Student: The target is RelE, a bacterial translation repressor. Which site are we looking at?

Tutor: A largely acidic stretch of helix, with neighbouring strands and loops. The structures and binding effects all come from computation, so treat them as plausible estimates rather than measurements.

Student: Here is the target: MIVIWTPEAEQDRADIWDYIAADNPGAAVRMDKLFSDAAAGLAAHPKMGRAGKIAGTCELIPHQSYRLVYEIDRETVWVLTLVHTARQWP

And the starting binder, a nanobody: EVQLVESGGGLVQPGGSLRLSCAASGFNFSLYMMSWVRQAPGKGLEWIGRIRMYGSTDYNPSLQSLVTISRDNSKNTLYLQMNSLRAEDTATYYCAYLRSYTSSPDYWGQGTTVTVSS

A model of the two together, with the target as the first chain:
């Protein structure tokens, strides 16, 4: 399967980067790699996430602070958003 | 298939208000960021704003005081509220959906035309 990041998910990723890098650029790099690696792993194991809180979605927790929400549509995994786990979701 | 159908356009007097709708089908509307764009006669495309899946919005700064974007996920409908309309707001208004910057086509409706004339 292929993994594609939506524009909203890419914006979330950039926003998280900016937030972390303001205090700690090295931590921003490490967090972004965790997001990238978690999403890449879905290409081989698209169903490894749990059923998401929104019907039709799945979720991973690539880091204790962030939830990665995705949907599977035919041969594509769509990464929909990254949400801080302390935030109310949905 | 993805379909986006704009409606609510028409003739309106300067200073008036108008609410446009965009009916969406063929995809899981509630999970995607949606946008409004317009094109005035003889001009290029002008971005109006966007709304994220959980409702936060970003607007073109030049239009921010005149427009409000909202969505009703239960009706798969995107809205554009426009106030204090001026002759320069005469345009065709499109809703748009981009699933991916690189790997998916842009999806656009056919547009709805707003004419602001006294």
């Amino acid at each position: 399967m292929i993994v594609i990041w939506t524009p909203e998910a890419e914006q979330d990723r950039a926003d998280i980067w900016d937030y972390i890098a303001a205090d700690n650029p090295g931590a921003a790099v490490r967090m972004d790699k965790l997001f990238s690696d978690a999403a890449a792993g879905l290409a081989a194991h698209p169903k490894m996430g749990r059923a998401g809180k929104i019907a039709g979605t799945c979720e991973l927790i690539p880091h204790q602070s962030y939830r990665l929400v995705y949907e599977i549509d035919r041969e594509t995994v769509w990464v929909l958003t990254l949400v801080h786990t302390a935030r109310q979701w949905p | 298939e993805v379909q986006l159908v704009e409606s609510g356009g028409g003739l309106v007097q300067p200073g008036g208000s108008l609410r446009l709708s965009c009916a969406a089908s063929g995809f899981n509307f509630s999970l995607y960021m949606m946008s409004w764009v317009r094109q005035a006669p003889g001009k290029g495309l002008e971005w109006i704003g966007r709304i994220r899946m959980y409702g936060s919005t970003d607007y073109n700064p030049s239009l921010q005081s005149l427009v409000t974007i909202s969505r009703d996920n239960s009706k798969n409908t995107l809205y554009l509220q426009m106030n204090s309309l001026r002759a320069e707001d005469t345009a065709t208004y499109y809703c748009a959906y981009l699933r991916s910057y690189t790997s998916s086509p842009d999806y656009w409706g056919q547009g709805t035309t707003v004419t602001v004339s006294s």

Numbering is sequential along each chain, with no antibody scheme. How would a binder carrying p.Arg50Asp fare against the start?

Tutor: Likely far worse. Binder Arg50, in CDR2, only grazes target Gln11, yet with aspartate no reliable pose emerges. That contact hardly explains it, though adding negative charge near an acidic helix may.

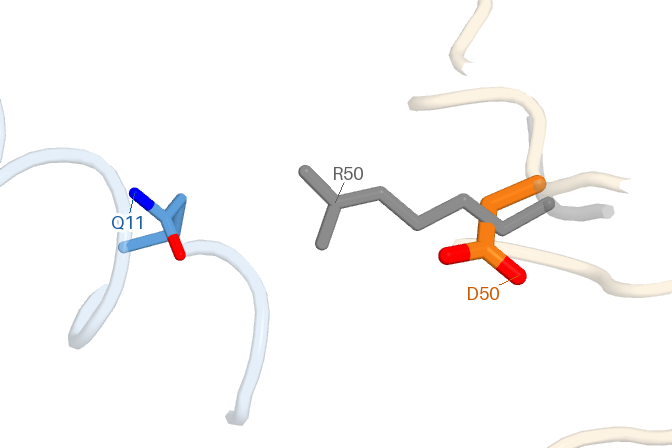
Binder p.Arg50Asp near target Gln11, with the old side chain gray, the new one orange and the target blue. Throughout, dashed lines are the polar contacts of just the one model drawn; the text follows the consensus of the predictions, so the two can differ.

Student: What's p.Arg52Tyr/p.Ser100Tyr likely to do to binding?

Tutor: Likely diminish it sharply. Binder Arg52 forms salt bridges with target Glu8, Asp12 and Asp15, while Ser100 in CDR3 rests against target Trp78. The variant cannot be placed confidently. Losing the charge is a plausible cause, but neither substitution is isolated.

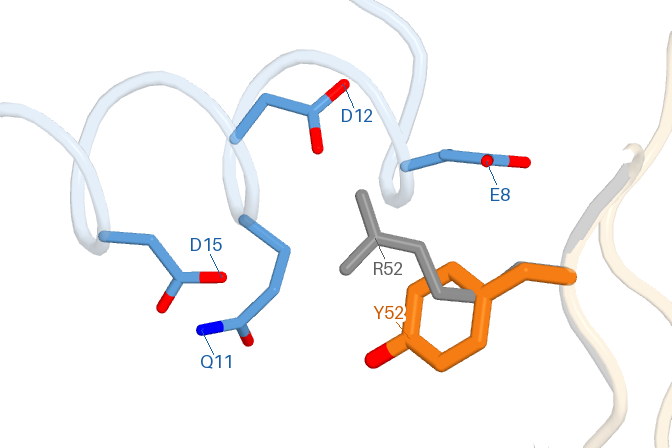
Binder p.Arg52Tyr, overlaid on the earlier pose, with target Glu8, Gln11, Asp12 and Asp15.

Student: Does p.Tyr32His/p.Arg99Met cost us anything?

Tutor: Yes, much of the predicted binding. Binder Tyr32 hydrogen-bonds to target Glu71, and binder Arg99 pairs with target Glu71 and Asp73. The new pose is uncertain, perhaps because those acids lose their partners.

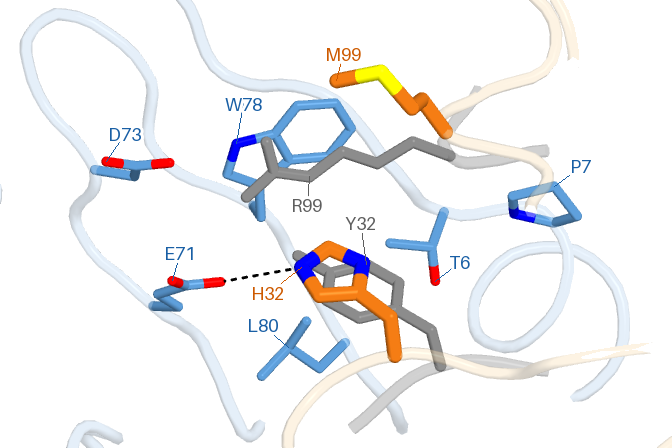
Binder p.Tyr32His/p.Arg99Met with target Thr6, Glu71, Asp73, Trp78 and Leu80.

Student: Which direction does binding move with p.Tyr32Val/p.Met53Lys?

Tutor: Upward, in the prediction, making this the best design so far. Binder Lys53 keeps methionine's backbone hydrogen bond to target Glu8, adding salt bridges to Glu8 and Asp12 and a hydrogen bond to Thr81. Binder Val32 gives up tyrosine's contacts with target Thr6, Glu71 and Leu80. Lysine's charge may outweigh that loss, though the substitutions come together.

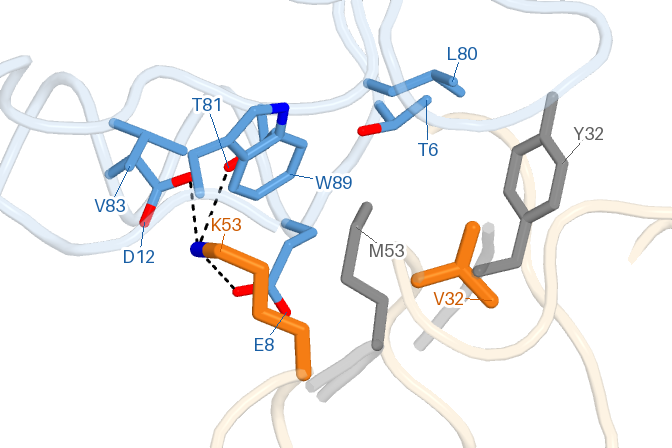
Binder p.Tyr32Val/p.Met53Lys with target Thr6, Glu8, Asp12, Leu80 and Thr81.

Student: On that background, is p.Leu31Phe/p.Tyr54Trp/p.Arg99Gln worth it?

Tutor: Probably not; binding is predicted to fall steeply, with no dependable pose. Binder Leu31 lies against target Ile54 and Trp89, and binder Tyr54 against target Arg87. Larger rings might crowd these loops, and glutamine lacks the charge behind Arg99's salt bridges.

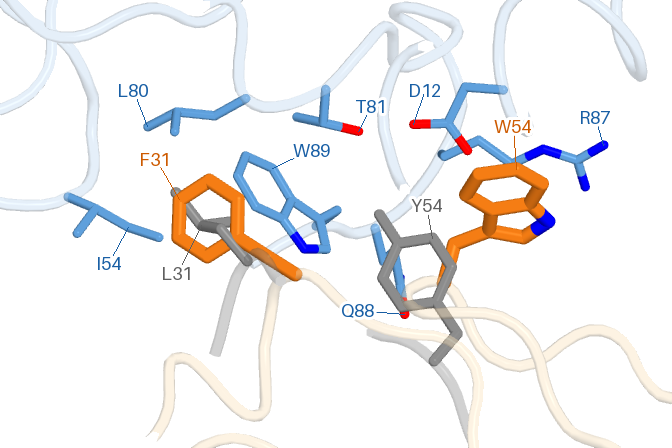
Binder p.Leu31Phe/p.Tyr54Trp with target Ile54, Leu80, Arg87 and Trp89.

Student: Would p.Val32Trp help or hurt the interaction?

Tutor: It is predicted to help, and becomes the best design so far. Binder Val32 only brushes target Glu8, whereas tryptophan reaches Thr6 and Leu80. Restored aromatic packing seems to outweigh the loss of binder Arg99's salt bridge to target Glu71.

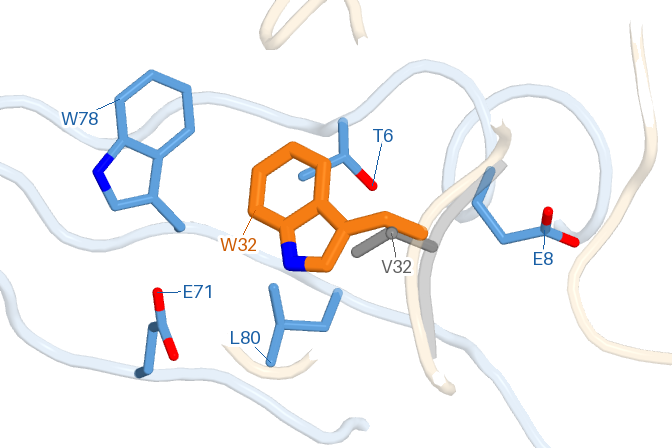
Binder p.Val32Trp with target Thr6, Glu8, Glu71 and Leu80.

Student: How would p.Met33Trp/p.Arg52Lys/p.Tyr54Phe fare against that design?

Tutor: Likely far worse, with no trustworthy placement. Binder Met33 sits against target Pro7 and Glu8, where tryptophan may be too bulky. Lysine keeps Arg52's charge but may not span the same acids, and phenylalanine removes Tyr54's hydroxyl. Any of these could contribute.

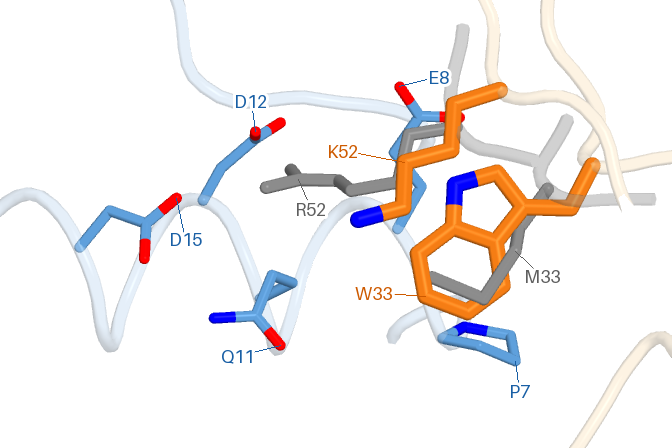
Binder p.Met33Trp/p.Arg52Lys with target Pro7, Glu8, Asp12 and Asp15.

Student: What's p.Arg99Gly likely to do to binding?

Tutor: Likely diminish it greatly. Binder Arg99 now leans on target Trp78, while glycine merely skims Pro7. Binder Trp32 and Pro105 pick up contact with Trp78, but Leu98 and Tyr101 lose theirs with Pro7. Removing the long side chain may let CDR3 shift unfavorably.

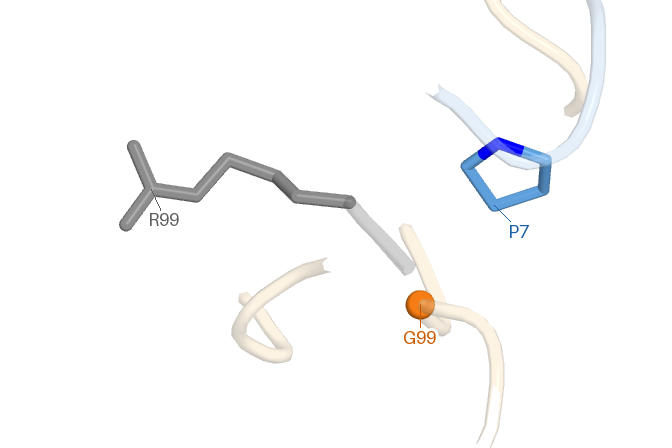
Binder p.Arg99Gly near target Pro7, with the old binder overlaid on the new pose.

Student: Does p.Ser103Gly cost us anything?

Tutor: No appreciable cost; predicted binding holds. Neither residue touches the target steadily, which may explain the tolerance, although binder Leu98 loses contact with target Pro7. The substitution is not carried forward.

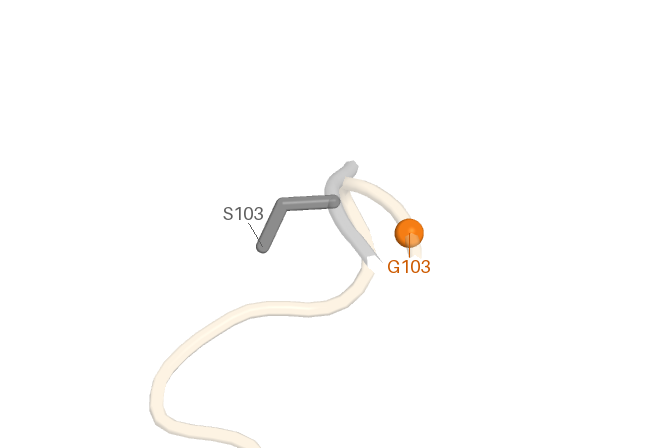
Binder p.Ser103Gly, with no target residue close enough to draw.

Student: Which way does binding move with p.Asn28Tyr/p.Arg52Asn/p.Leu98Asp?

Tutor: Steeply downward, as modelled. Beforehand, binder Asn28 hydrogen-bonds to target Glu71, and binder Leu98 touches target Pro7; afterwards the pose is unresolved. Removing Arg52's salt bridges while adding an acid could suit the helix poorly, obscuring whatever Tyr28 does.

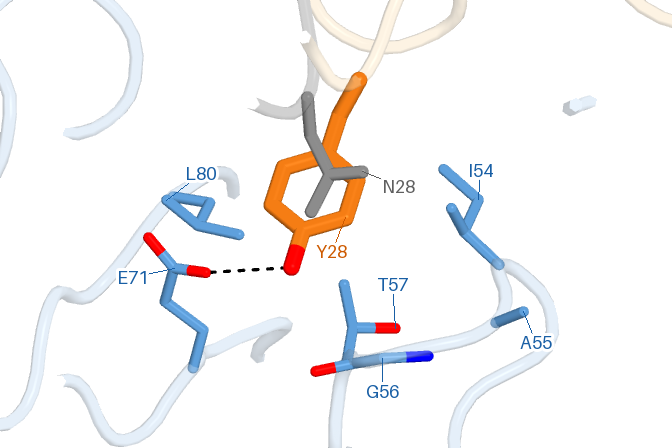
Binder p.Asn28Tyr with target Ile54, Gly56, Thr57, Glu71 and Leu80.

Student: Is p.Met33Phe/p.Lys53Tyr/p.Tyr101Phe worth it?

Tutor: Probably not; a large drop is predicted, without a convincing pose. Tyrosine cannot replace binder Lys53's salt bridges. Binder position 33 also gains a rigid ring beside target Pro7 and Glu8, and binder Tyr101, against target Pro7 and Glu10, loses its hydroxyl. Their separate effects are unknown.

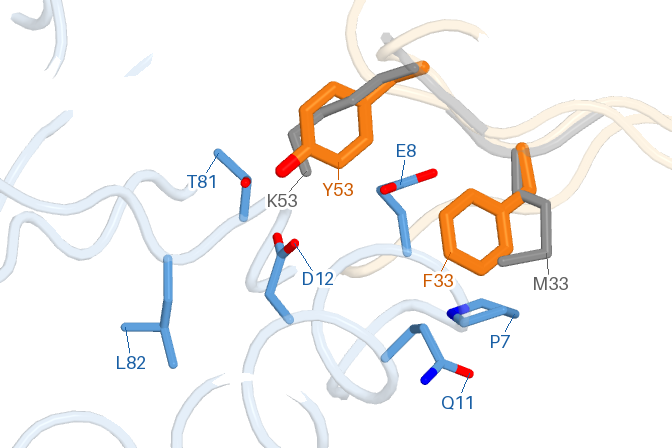
Binder p.Met33Phe/p.Lys53Tyr, overlaid on the earlier pose, with target Pro7, Glu8, Asp12 and Thr81.

Student: Would p.Arg52Ser/p.Tyr54Arg help or hurt?

Tutor: Hurt badly, by the prediction, leaving the placement unclear. Serine cannot match binder Arg52's reach or charge, and the new arginine replaces a ring resting on target Arg87, where like charges might repel.

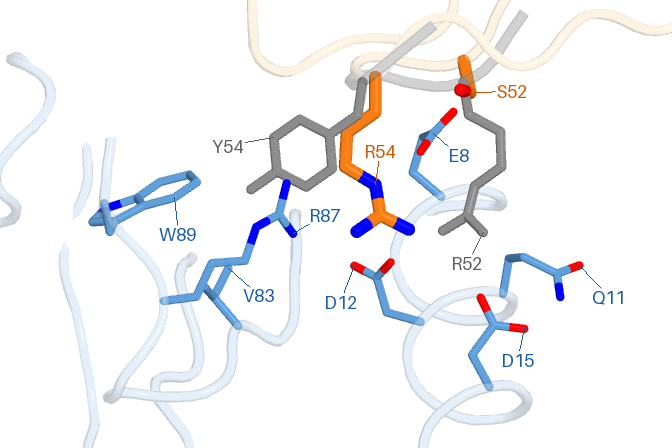
Binder p.Arg52Ser/p.Tyr54Arg with target Glu8, Asp12, Asp15 and Arg87.

Student: How would p.Tyr54Glu fare against the best design so far?

Tutor: Likely far worse. Tyrosine's packing against target Arg87 gives way to a negative charge near target Glu8, suggesting repulsion. Binder Leu31 also loses target Leu80 and Trp89, and binder Arg52 loses its hydrogen bond to the Glu8 backbone.

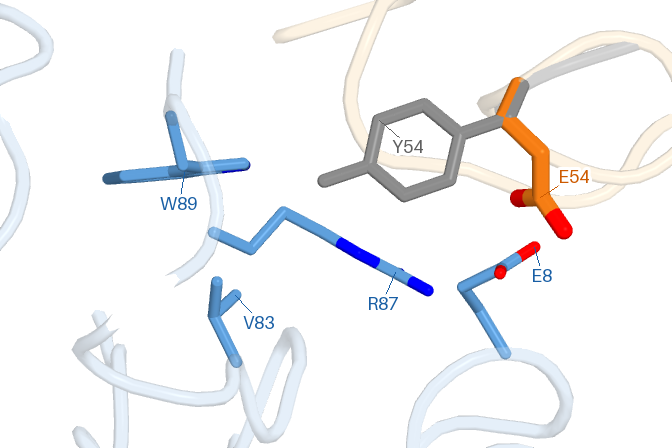
Binder p.Tyr54Glu with target Glu8, Val83, Arg87 and Trp89.

Student: What's p.Ser30His/p.Arg52Ala/p.Tyr54His likely to do to binding?

Tutor: Likely diminish it severely, with no firm pose. Binder Ser30 has no stable contact to lose, but alanine removes Arg52's salt bridges and histidine shrinks the ring facing target Arg87. Lost charge is again a suspect, though not isolated.

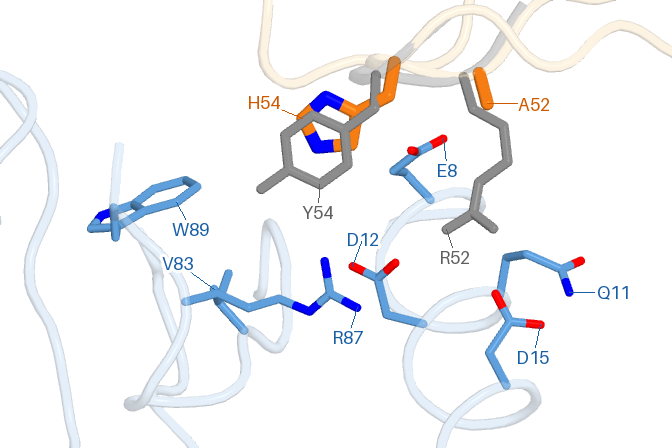
Binder p.Arg52Ala/p.Tyr54His with target Glu8, Asp12, Asp15 and Arg87.

Student: Does p.Asn28Tyr/p.Leu31Thr/p.Trp32Tyr cost us anything?

Tutor: No, it gains predicted binding and becomes the best design so far. Binder Tyr28 trades asparagine's hydrogen bond to target Glu71 for one to the Gly56 backbone, and spreads across Ile54, Gly56, Thr57, Glu71 and Leu80. Binder Thr31 keeps target Leu80 and Trp89 but releases Ile54, while binder Tyr32 retains target Thr6 and Leu80.

Elsewhere, binder Arg99 regains its bridge to target Glu71, and binder Ser100 its contact with target Trp78. A smaller residue at 31 may make room for Tyr28, but the gain belongs to the set.

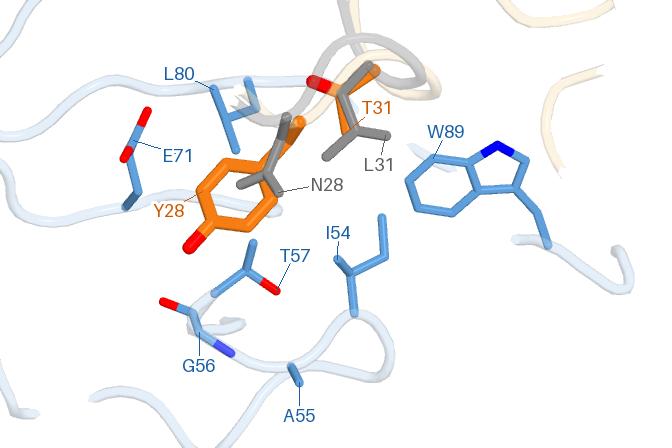
Binder p.Asn28Tyr/p.Leu31Thr with target Ile54, Gly56, Thr57, Glu71, Leu80 and Trp89.

Student: On that background, is p.Ser100Phe worth it?

Tutor: Probably not; binding is predicted to fall sharply. Phenylalanine keeps serine's contact with target Trp78 and adds Ile4, so the contacts don't explain the drop.

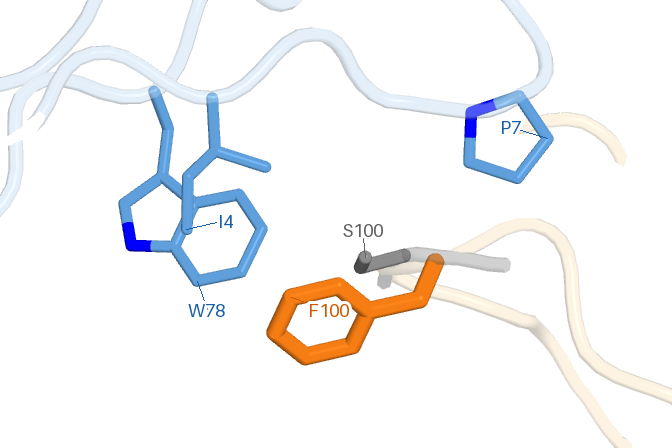
Binder p.Ser100Phe with target Ile4, Pro7 and Trp78.

Student: Which design ranks highest overall?

Tutor: The one carrying p.Asn28Tyr/p.Leu31Thr/p.Met53Lys relative to the start, with position 32 back at tyrosine. It is predicted to bind far better than the start, and its interface is modelled confidently.

Its sequence is: EVQLVESGGGLVQPGGSLRLSCAASGFYFSTYMMSWVRQAPGKGLEWIGRIRKYGSTDYNPSLQSLVTISRDNSKNTLYLQMNSLRAEDTATYYCAYLRSYTSSPDYWGQGTTVTVSS

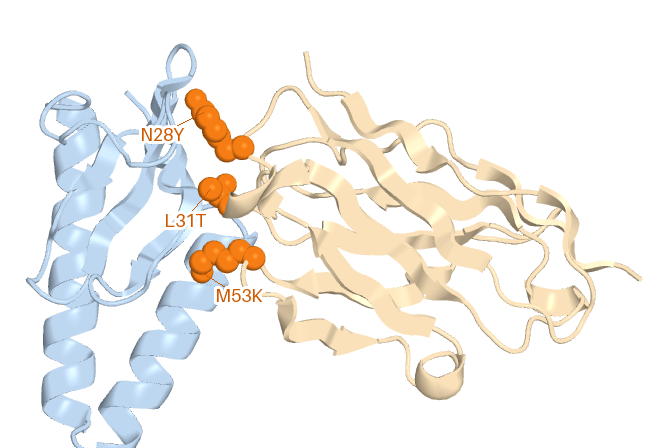
The final complex, with the target pale blue, the binder pale orange and side chains differing from the start as orange spheres.

Student: So what does this target want from a binder?

Tutor: The predictions favor positive charge in CDR2, with binder Arg52 and Lys53 facing the target's acidic patch of Glu8, Asp12 and Asp15, and Tyr54 offering a neutral ring to target Arg87 and Trp89. In CDR1, they favor aromatics at 28 and 32 around target Leu80, alongside a compact Thr31 and a flexible Met33. In CDR3, they favor Arg99 reaching target Glu71, Asp73 and Trp78, with a small Ser100 beside it.

They argue against acids at binder positions 50 and 54, glycine at 99 and phenylalanine at 100. Every design replacing Arg52 also ranks far worse, so keeping it looks prudent, although it is never changed alone.